Client: The target is a bacterial DinB-like domain-containing protein, with this sequence: MATPTPKEQFLDAYQREHATTMRVLRAYPPDQLDLRPHPASKTARELAWVFVLERGLGTKVYHNEFAGGVPSGKPPQPPESWDALLGALEKAHKDLGDLVRSTPDAKLSEKVKFMTGPKTLGDWSRMAFLWFMLHDEIHHRGQFSVYLRIAGGKVPSIYGPSADEPWL

The starting design is an 81-residue minibinder: GNQFGKTLEEAKDALEEYIDYYEEEVEDGELDENDEYLQEAYEIYERFENADSLDEDEADDLVDEAYLFMLYMYYKDTVGD

The two are predicted to dock like this:
């Protein structure tokens, strides 16, 4: 078996983590989308929507859109329907995956502009930003699993057993 | 300086549009009128109104500060919050 390229390694992880994220999201009770565990926290609907927004952000960064400014106005807002939200996520996931798959490896190593720290515009390779997004998805999924338990749902096994899905 | 390749007028106009959006949020009850980030937007905007006294380096720094502020707000409003 040939050693996977950096693009192949990313796409493999991107797809594997998406399957896990979808298992967690699909376990969420749709009548609890307005759950807000703390006044400073997002609702479950808003937190789930981050997975969609993150793929949109990744696409904009991929096209170097922030080198020339910042989009005006409010980001896209989550739909009311859970099915519509999950459908939007599947579409955004597919579209970004297709973009990466169609990109030559050399282009994935090229730099694009985004924030690299407080008040600092800097360079990211496209590949580095894609991994940043994937790590951020994993982070937010961890937050969402707490919402899922509070809402009365069952938290699936993610990287290991859970209280609701023990490996016995 | 001037990481975005923009003029003072372009930056001022972009920031004004951004402020208009957040003022709508205040009117709709979705944002506190004393929100710290909105107040920072007003402070930066006021510096554009006094821009005639700025040299080129100061003008470039003001342009950069405005766009970096808006970039931070965009990130916070999408995935950072």
């Amino acid at each position: 078996m040939a050693t996977p390229t950096p693009k192949e390694q990313f796409l493999d992880a991107y797809q594997r983590e998406h399957a896990t994220t979808m298992r967690v999201l699909r376990a969420y009770p749709p009548d609890q989308l307005d759950l807000r565990p703390h006044p400073a926290s997002k609702t479950a609907r808003e937190l789930a929507w981050v997975f969609v927004l993150e793929r949109g952000l990744g696409t904009k960064v991929y096209h170097n859109e922030f080198a020339g400014g910042v989009p005006s106005g409010k980001p896209p807002q989550p739909p009311e329907s859970w099915d519509a939200l999950l459908g939007a996520l599947e579409k955004a996931h597919k579209d970004l995956g297709d973009l990466v798959r169609s990109t030559p490896d050399a282009k994935l190593s090229e730099k694009v502009k985004f924030m690299t720290g407080p008040k600092t515009l800097g360079d990211w390779s496209r590949m580095a930003f894609l991994w940043f997004m994937l790590h951020d998805e994993i982070h937010h999924r961890g937050q969402f699993s707490v919402y899922l338990r509070i809402a009365g749902g069952k938290v699936p096994s993610i990287y290991g057993p859970s209280a609701d899905e023990p490996w016995l | 300086g001037n990481q975005f390749g923009k003029t003072l007028e372009e930056a001022k106009d972009a920031l004004e549009e951004y402020i208009d959006y957040y003022e709508e949020e205040v009117e709709d009850g979705e944002l506190d009128e004393n929100d710290e980030y909105l107040q920072e937007a007003y402070e930066i905007y006021e510096r554009f109104e006094n821009a005639d006294s700025l040299d080129e380096d100061e003008a470039d720094d003001l342009v950069d500060e405005a766009y970096l502020f808006m970039l931070y707000m965009y990130y916070k409003d999408t995935v950072g919050d």

How does it sit on the target?

Consultant: Nothing here is measured; the structures and outcomes are all computed predictions. The binder's third helix supplies most of the interface. Its Leu71, Tyr74 and Tyr75 cover a hydrophobic patch that includes target Leu57, Phe66, Val70, Phe114 and Met115, while its Thr78 and Val79 reach the target helix around Leu53. On the first helix, binder Glu17, Tyr21 and Glu25 meet the target loop at Ser72 to Lys74. Near the N-terminus, binder Gln3 and Phe4 rest on target Leu121, and binder Lys6 hydrogen-bonds to the backbone of target Gly68.

Client: Each trial is compared with the best design so far, the reference. Is binding preserved in the Met70Leu variant?

Consultant: Yes, it is predicted to be essentially preserved. Methionine and leucine both lie against target Val70 from the third helix, so one hydrophobic side chain seems to stand in for another. The starting design remains the reference.

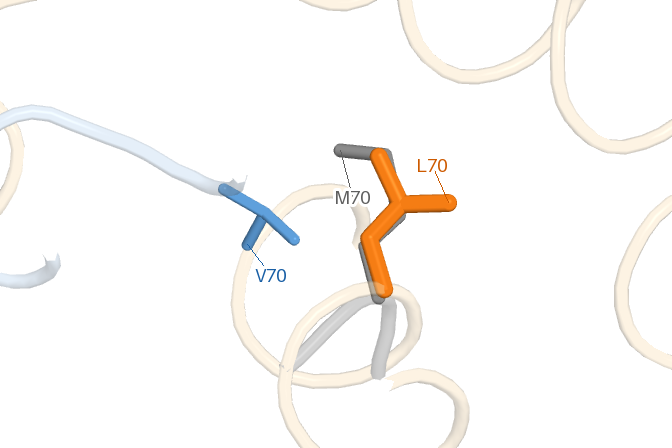
Met70Leu beside target Val70, with the old side chain in gray, the new one in orange and the target in blue. Throughout, dashed lines are the polar contacts of just the one model drawn; some don't hold up in repeat predictions, and the text doesn't count them.

Client: True or false: Leu71Ile with Tyr75Trp makes a weaker binder.

Consultant: False, it becomes a stronger binder in the prediction. Binder Ile71 keeps target Phe66, Val70 and Met115, trading Phe114 for Gly69. Binder Trp75 stays on target Phe114 and Met115 but gives up Leu57 and Phe132. Elsewhere, binder Tyr18 gains target Val70, and binder Tyr74 gains target Lys60. The beta-branched side chain and broader ring may fit this patch better, though neither can be credited alone. Both enter the reference.

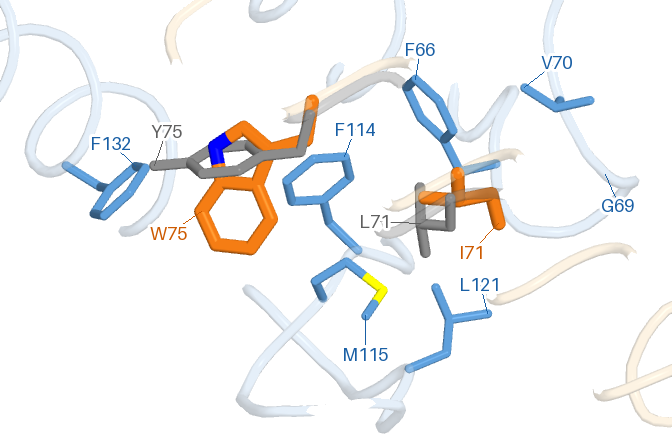
Leu71Ile and Tyr75Trp among target Phe66, Val70, Phe114 and Met115.

Client: Would Tyr21Asp with Gly80Phe hurt the binder's grip?

Consultant: Yes, it is expected to weaken binding. Binder Asp21 still touches target Lys74, as the tyrosine does, and residue 80 in the binder's tail keeps its backbone hydrogen bond to target Lys42, with no packing for the added ring. Binder Val79 loses target Leu57. Aspartate may offer the lysine too little surface, but either substitution could be responsible. Neither is kept.

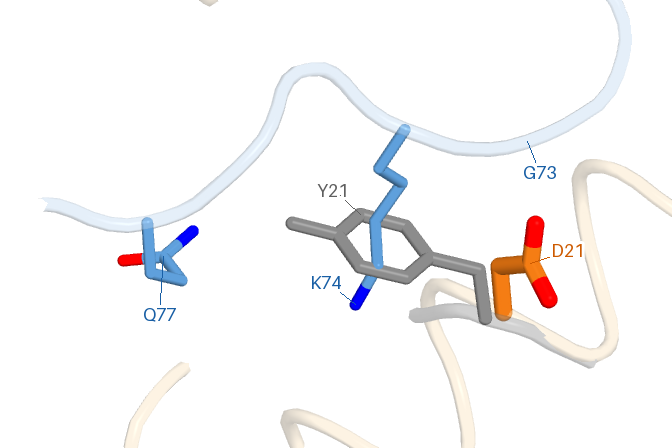
Tyr21Asp near target Gly73, Lys74 and Gln77.

Client: Does binding survive Gln3Pro with Ile71Leu?

Consultant: Predicted binding is greatly reduced. Binder residue 3 only grazes the target either way. Binder Leu71 regains target Phe114 and loses Gly69, while binder Tyr18 leaves target Val70 and binder Tyr74 leaves target Lys60 and Pro75. Leucine may seat the helix differently, or proline may constrain the N-terminal loop. The reference stands.

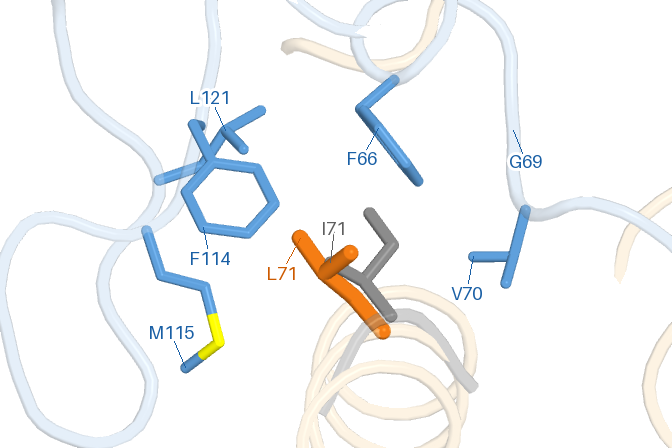
Ile71Leu among target Phe66, Gly69, Val70, Phe114 and Met115.

Client: True or false: Lys6Leu weakens the binder.

Consultant: True, modelled binding becomes much weaker. In the reference, this loop lysine just brushes target Gly68. Leucine settles onto target Gly69 and Val70, but binder Phe4 loses the former, and binder Tyr18 and Met70 lose the latter. Although binder Tyr67 gains a hydrogen bond to the target backbone, the leucine may displace more useful packing. Lys6 stays.

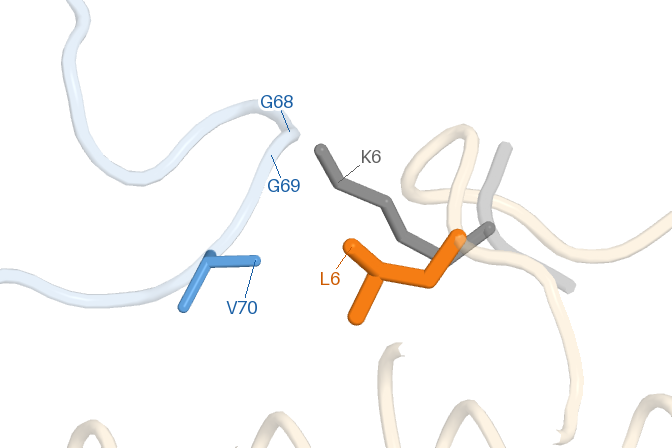
Lys6Leu beside target Gly68, Gly69 and Val70.

Client: Would Leu68His with Val79Phe loosen the binder's hold?

Consultant: Yes, it would weaken predicted binding. On the third helix, His68 only skims target Lys119, where leucine packs. Binder Phe79 reaches target Phe129, Phe132 and Asp136, but loses valine's contact with target Val50 and its backbone hydrogen bond to target His140. The ring may be too bulky there, though the histidine could also contribute. Both are dropped.

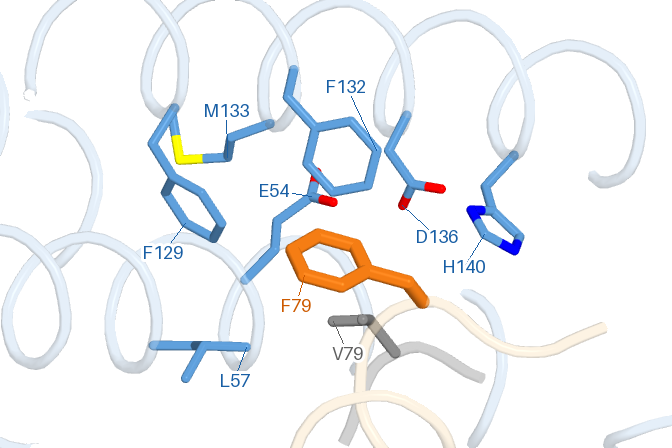
Val79Phe among target Glu54, Leu57, Phe129, Phe132, Asp136 and His140.

Client: Is binding preserved with Tyr21Phe?

Consultant: Yes, computed binding is about the same. The ring stays on target Lys74 and adds Gly73, while binder Tyr18 slips off target Val70. The hydroxyl appears dispensable, but the reference keeps tyrosine.

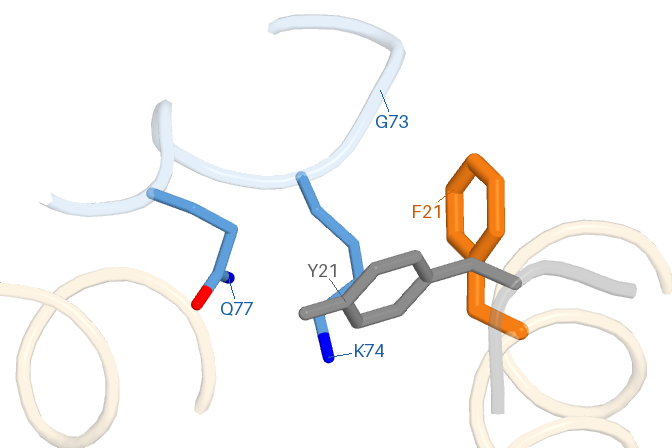
Tyr21Phe near target Gly73, Lys74 and Gln77.

Client: True or false: Ile71Thr makes a weaker binder.

Consultant: True, it is predicted to become weaker. Threonine keeps target Phe66 and Met115 and picks up Phe114, but loses Gly69 and Val70. It is beta-branched like isoleucine, yet smaller and polar, which suggests that this site needs hydrophobic bulk. Ile71 stays.

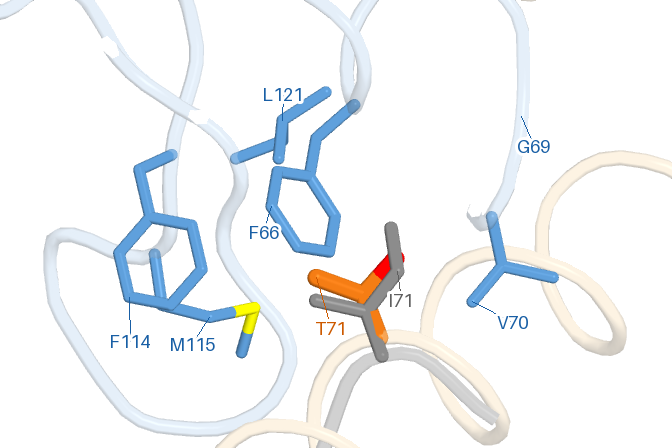
Ile71Thr among target Phe66, Gly69, Val70, Phe114 and Met115.

Client: Would Met70Leu hurt the grip of the current reference?

Consultant: No, it is expected to improve it. Either side chain touches target Val70. Binder Trp75 gains target Phe132, while binder Tyr18 loses target Val70 and binder Tyr74 loses target Pro75. Those shifts don't clearly explain the gain. Since the substitution is neutral in the starting design, its value may depend on the neighbouring Ile71 and Trp75. Leu70 joins the reference.

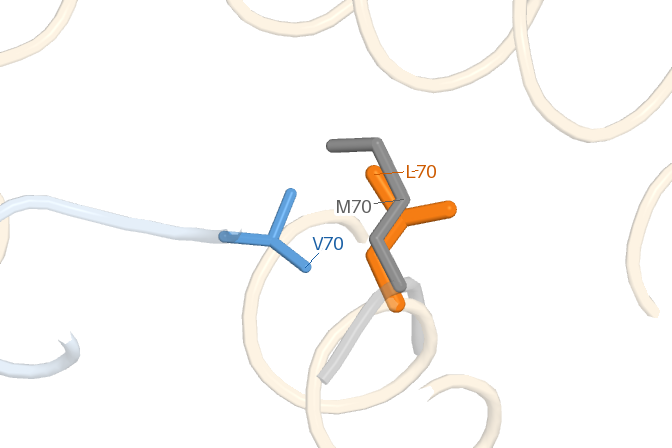
Met70Leu next to target Val70.

Client: With Leu70 in place, is binding preserved under Gln3Pro with Ile71Leu?

Consultant: No, it's sharply reduced in the prediction. Binder Pro3 now rests on target Leu121, but binder Leu71 again lacks isoleucine's contact with target Gly69. Binder Glu17 also loses its hydrogen bonds to target Ser72 and Gly73. In both backgrounds the pair seems to disturb the hold on this target loop, though the two effects remain unseparated. The reference is unchanged.

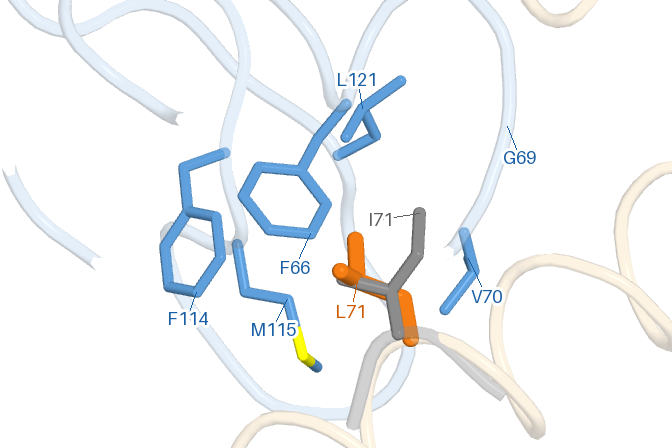
Ile71Leu with target Phe66, Gly69, Val70, Phe114 and Met115.

Client: True or false: Phe4Ser with Leu68Asp weakens binding.

Consultant: False; modelled binding barely shifts. Serine gives up the ring's packing on target Gly69 and Leu121, and binder Lys6 loses the hydrogen bond it makes to target Gly68 in this reference. Binder Asp68 leaves target Leu121 but stays against Lys119, whose charge it complements, while binder Tyr72 gains target Met115, Pro118 and Lys119. Gains may offset losses. Neither substitution is carried forward.

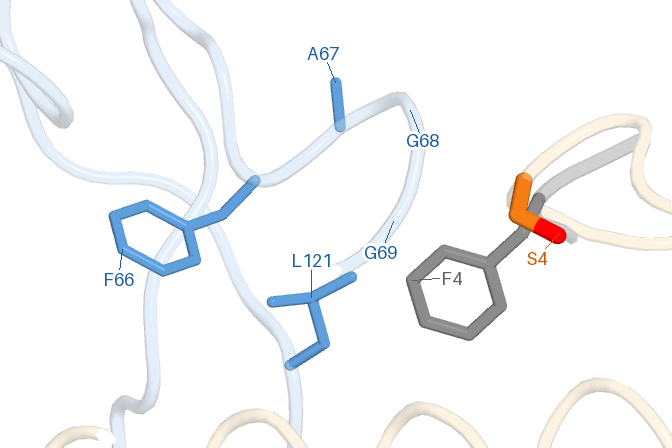
Phe4Ser near target Ala67, Gly68, Gly69 and Leu121.

Client: Would Phe4Lys with Glu24Gln hurt the grip?

Consultant: Yes, it would weaken predicted binding severely. Neither new residue makes a lasting target contact. Binder Phe4's packing disappears, as does the salt bridge from Glu24, on the binder's first helix, to target Lys74. Binder Lys6 and Ile71 also lose target Gly68 and Gly69, respectively. Removing a hydrophobic contact and a charge pair together plausibly explains the drop. The reference stands.

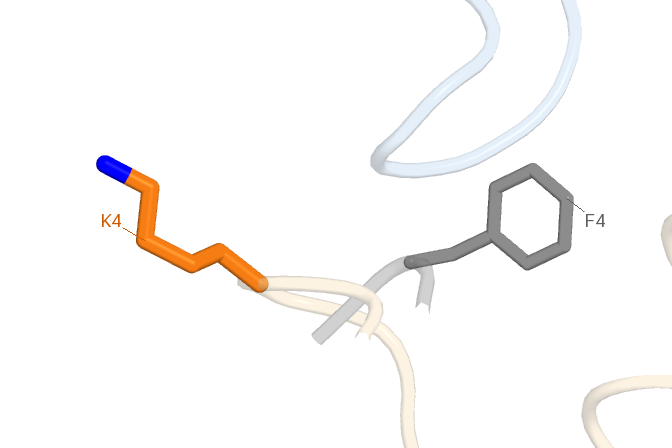
Phe4Lys, with the old binder laid onto the new pose and no target residue close enough to draw.

Client: Is binding preserved in the Lys6Leu, Tyr67Phe variant?

Consultant: No, computed binding is reduced. Binder Leu6 loses lysine's hydrogen bond to target Gly68 and only grazes that loop. On the third helix, Phe67 keeps tyrosine's packing on target Gly69 and Val70, while binder Trp75 loses target Phe132. Given its earlier result alone, Lys6Leu is the likelier cause. Neither is kept.

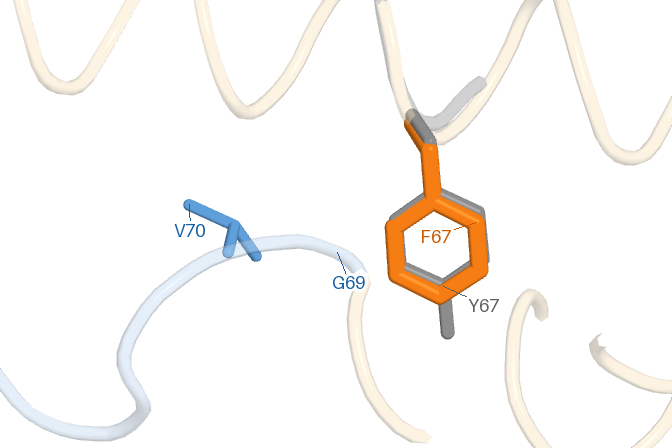
Tyr67Phe against target Gly69 and Val70.

Client: True or false: Phe4Leu makes a weaker binder.

Consultant: True, it is predicted to be weaker. Leucine keeps target Leu121 but trades Gly69 for Ala67, and binder Glu17 loses its hydrogen bond to target Ser72. The ring may span this site better, although the neutral result with Ser4 and Asp68 suggests it is not always needed. Phe4 stays.

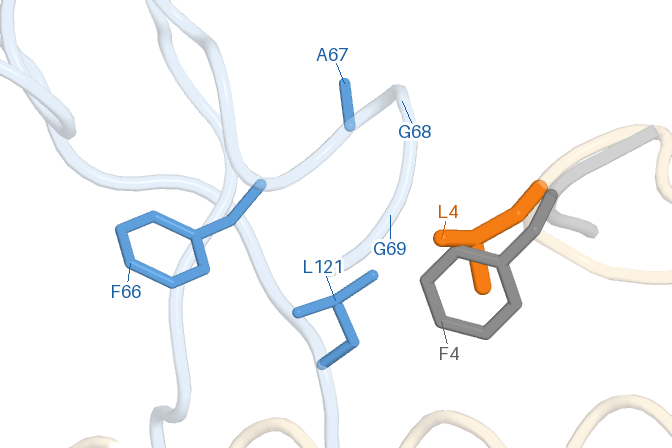
Phe4Leu near target Ala67, Gly69 and Leu121.

Client: Would Tyr21Phe with Glu25Asp hurt the binder's hold?

Consultant: No, it would improve predicted binding. Binder Glu25 has no stable contact in the reference, whereas the shorter Asp25 forms a salt bridge with target Lys74. Binder Phe21 keeps that lysine and adds target Gly73. Binder Tyr18 gains target Val70 and a hydrogen bond to the backbone of target Pro71, though binder Trp75 loses target Phe132. The earlier neutral Tyr21Phe result points toward the aspartate, but the background differs, so the pair shares the credit. Both enter the reference.

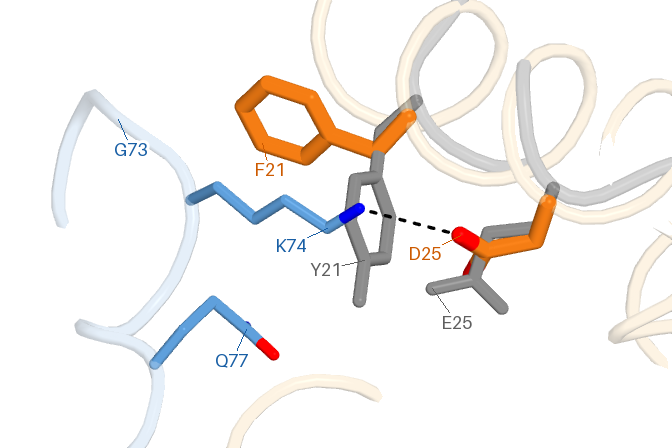
Tyr21Phe and Glu25Asp near target Gly73, Lys74 and Gln77.

Client: Which design is best overall?

Consultant: That one, carrying Tyr21Phe, Glu25Asp, Met70Leu, Leu71Ile and Tyr75Trp. It is predicted to be far better than the start, with a confidently modelled interface: GNQFGKTLEEAKDALEEYIDFYEEDVEDGELDENDEYLQEAYEIYERFENADSLDEDEADDLVDEAYLFLIYMYWKDTVGD

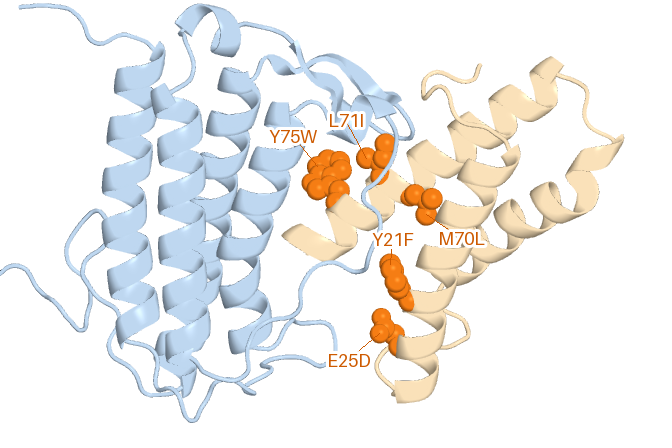
The final complex, with the target in pale blue, the binder in pale orange and the side chains that differ from the start as orange spheres.

Client: What does this target want from a binder?

Consultant: The predictions favor a hydrophobic third helix over target Phe66, Val70, Phe114 and Met115: leucine at binder position 70, isoleucine at 71 together with tryptophan at 75, and aromatic rings at 67 and 74. Compact Thr78 and Val79 extend that face to the target helix. They also favor holding the target loop from the first helix, with hydrogen bonds from binder Glu17 and Tyr18, a ring at 21, and an acid such as Asp25 within reach of target Lys74. Binder Phe4 and Lys6 are best retained, although the lysine has no steady contact in the final model.

They disfavor threonine at 71 and leucine at 4 or 6. The binder pairs Pro3 with Leu71, Lys4 with Gln24, Asp21 with Phe80, and His68 with Phe79 are also best avoided. Added hydrophobic contact does not appear to pay when it costs packing or hydrogen bonds already in place.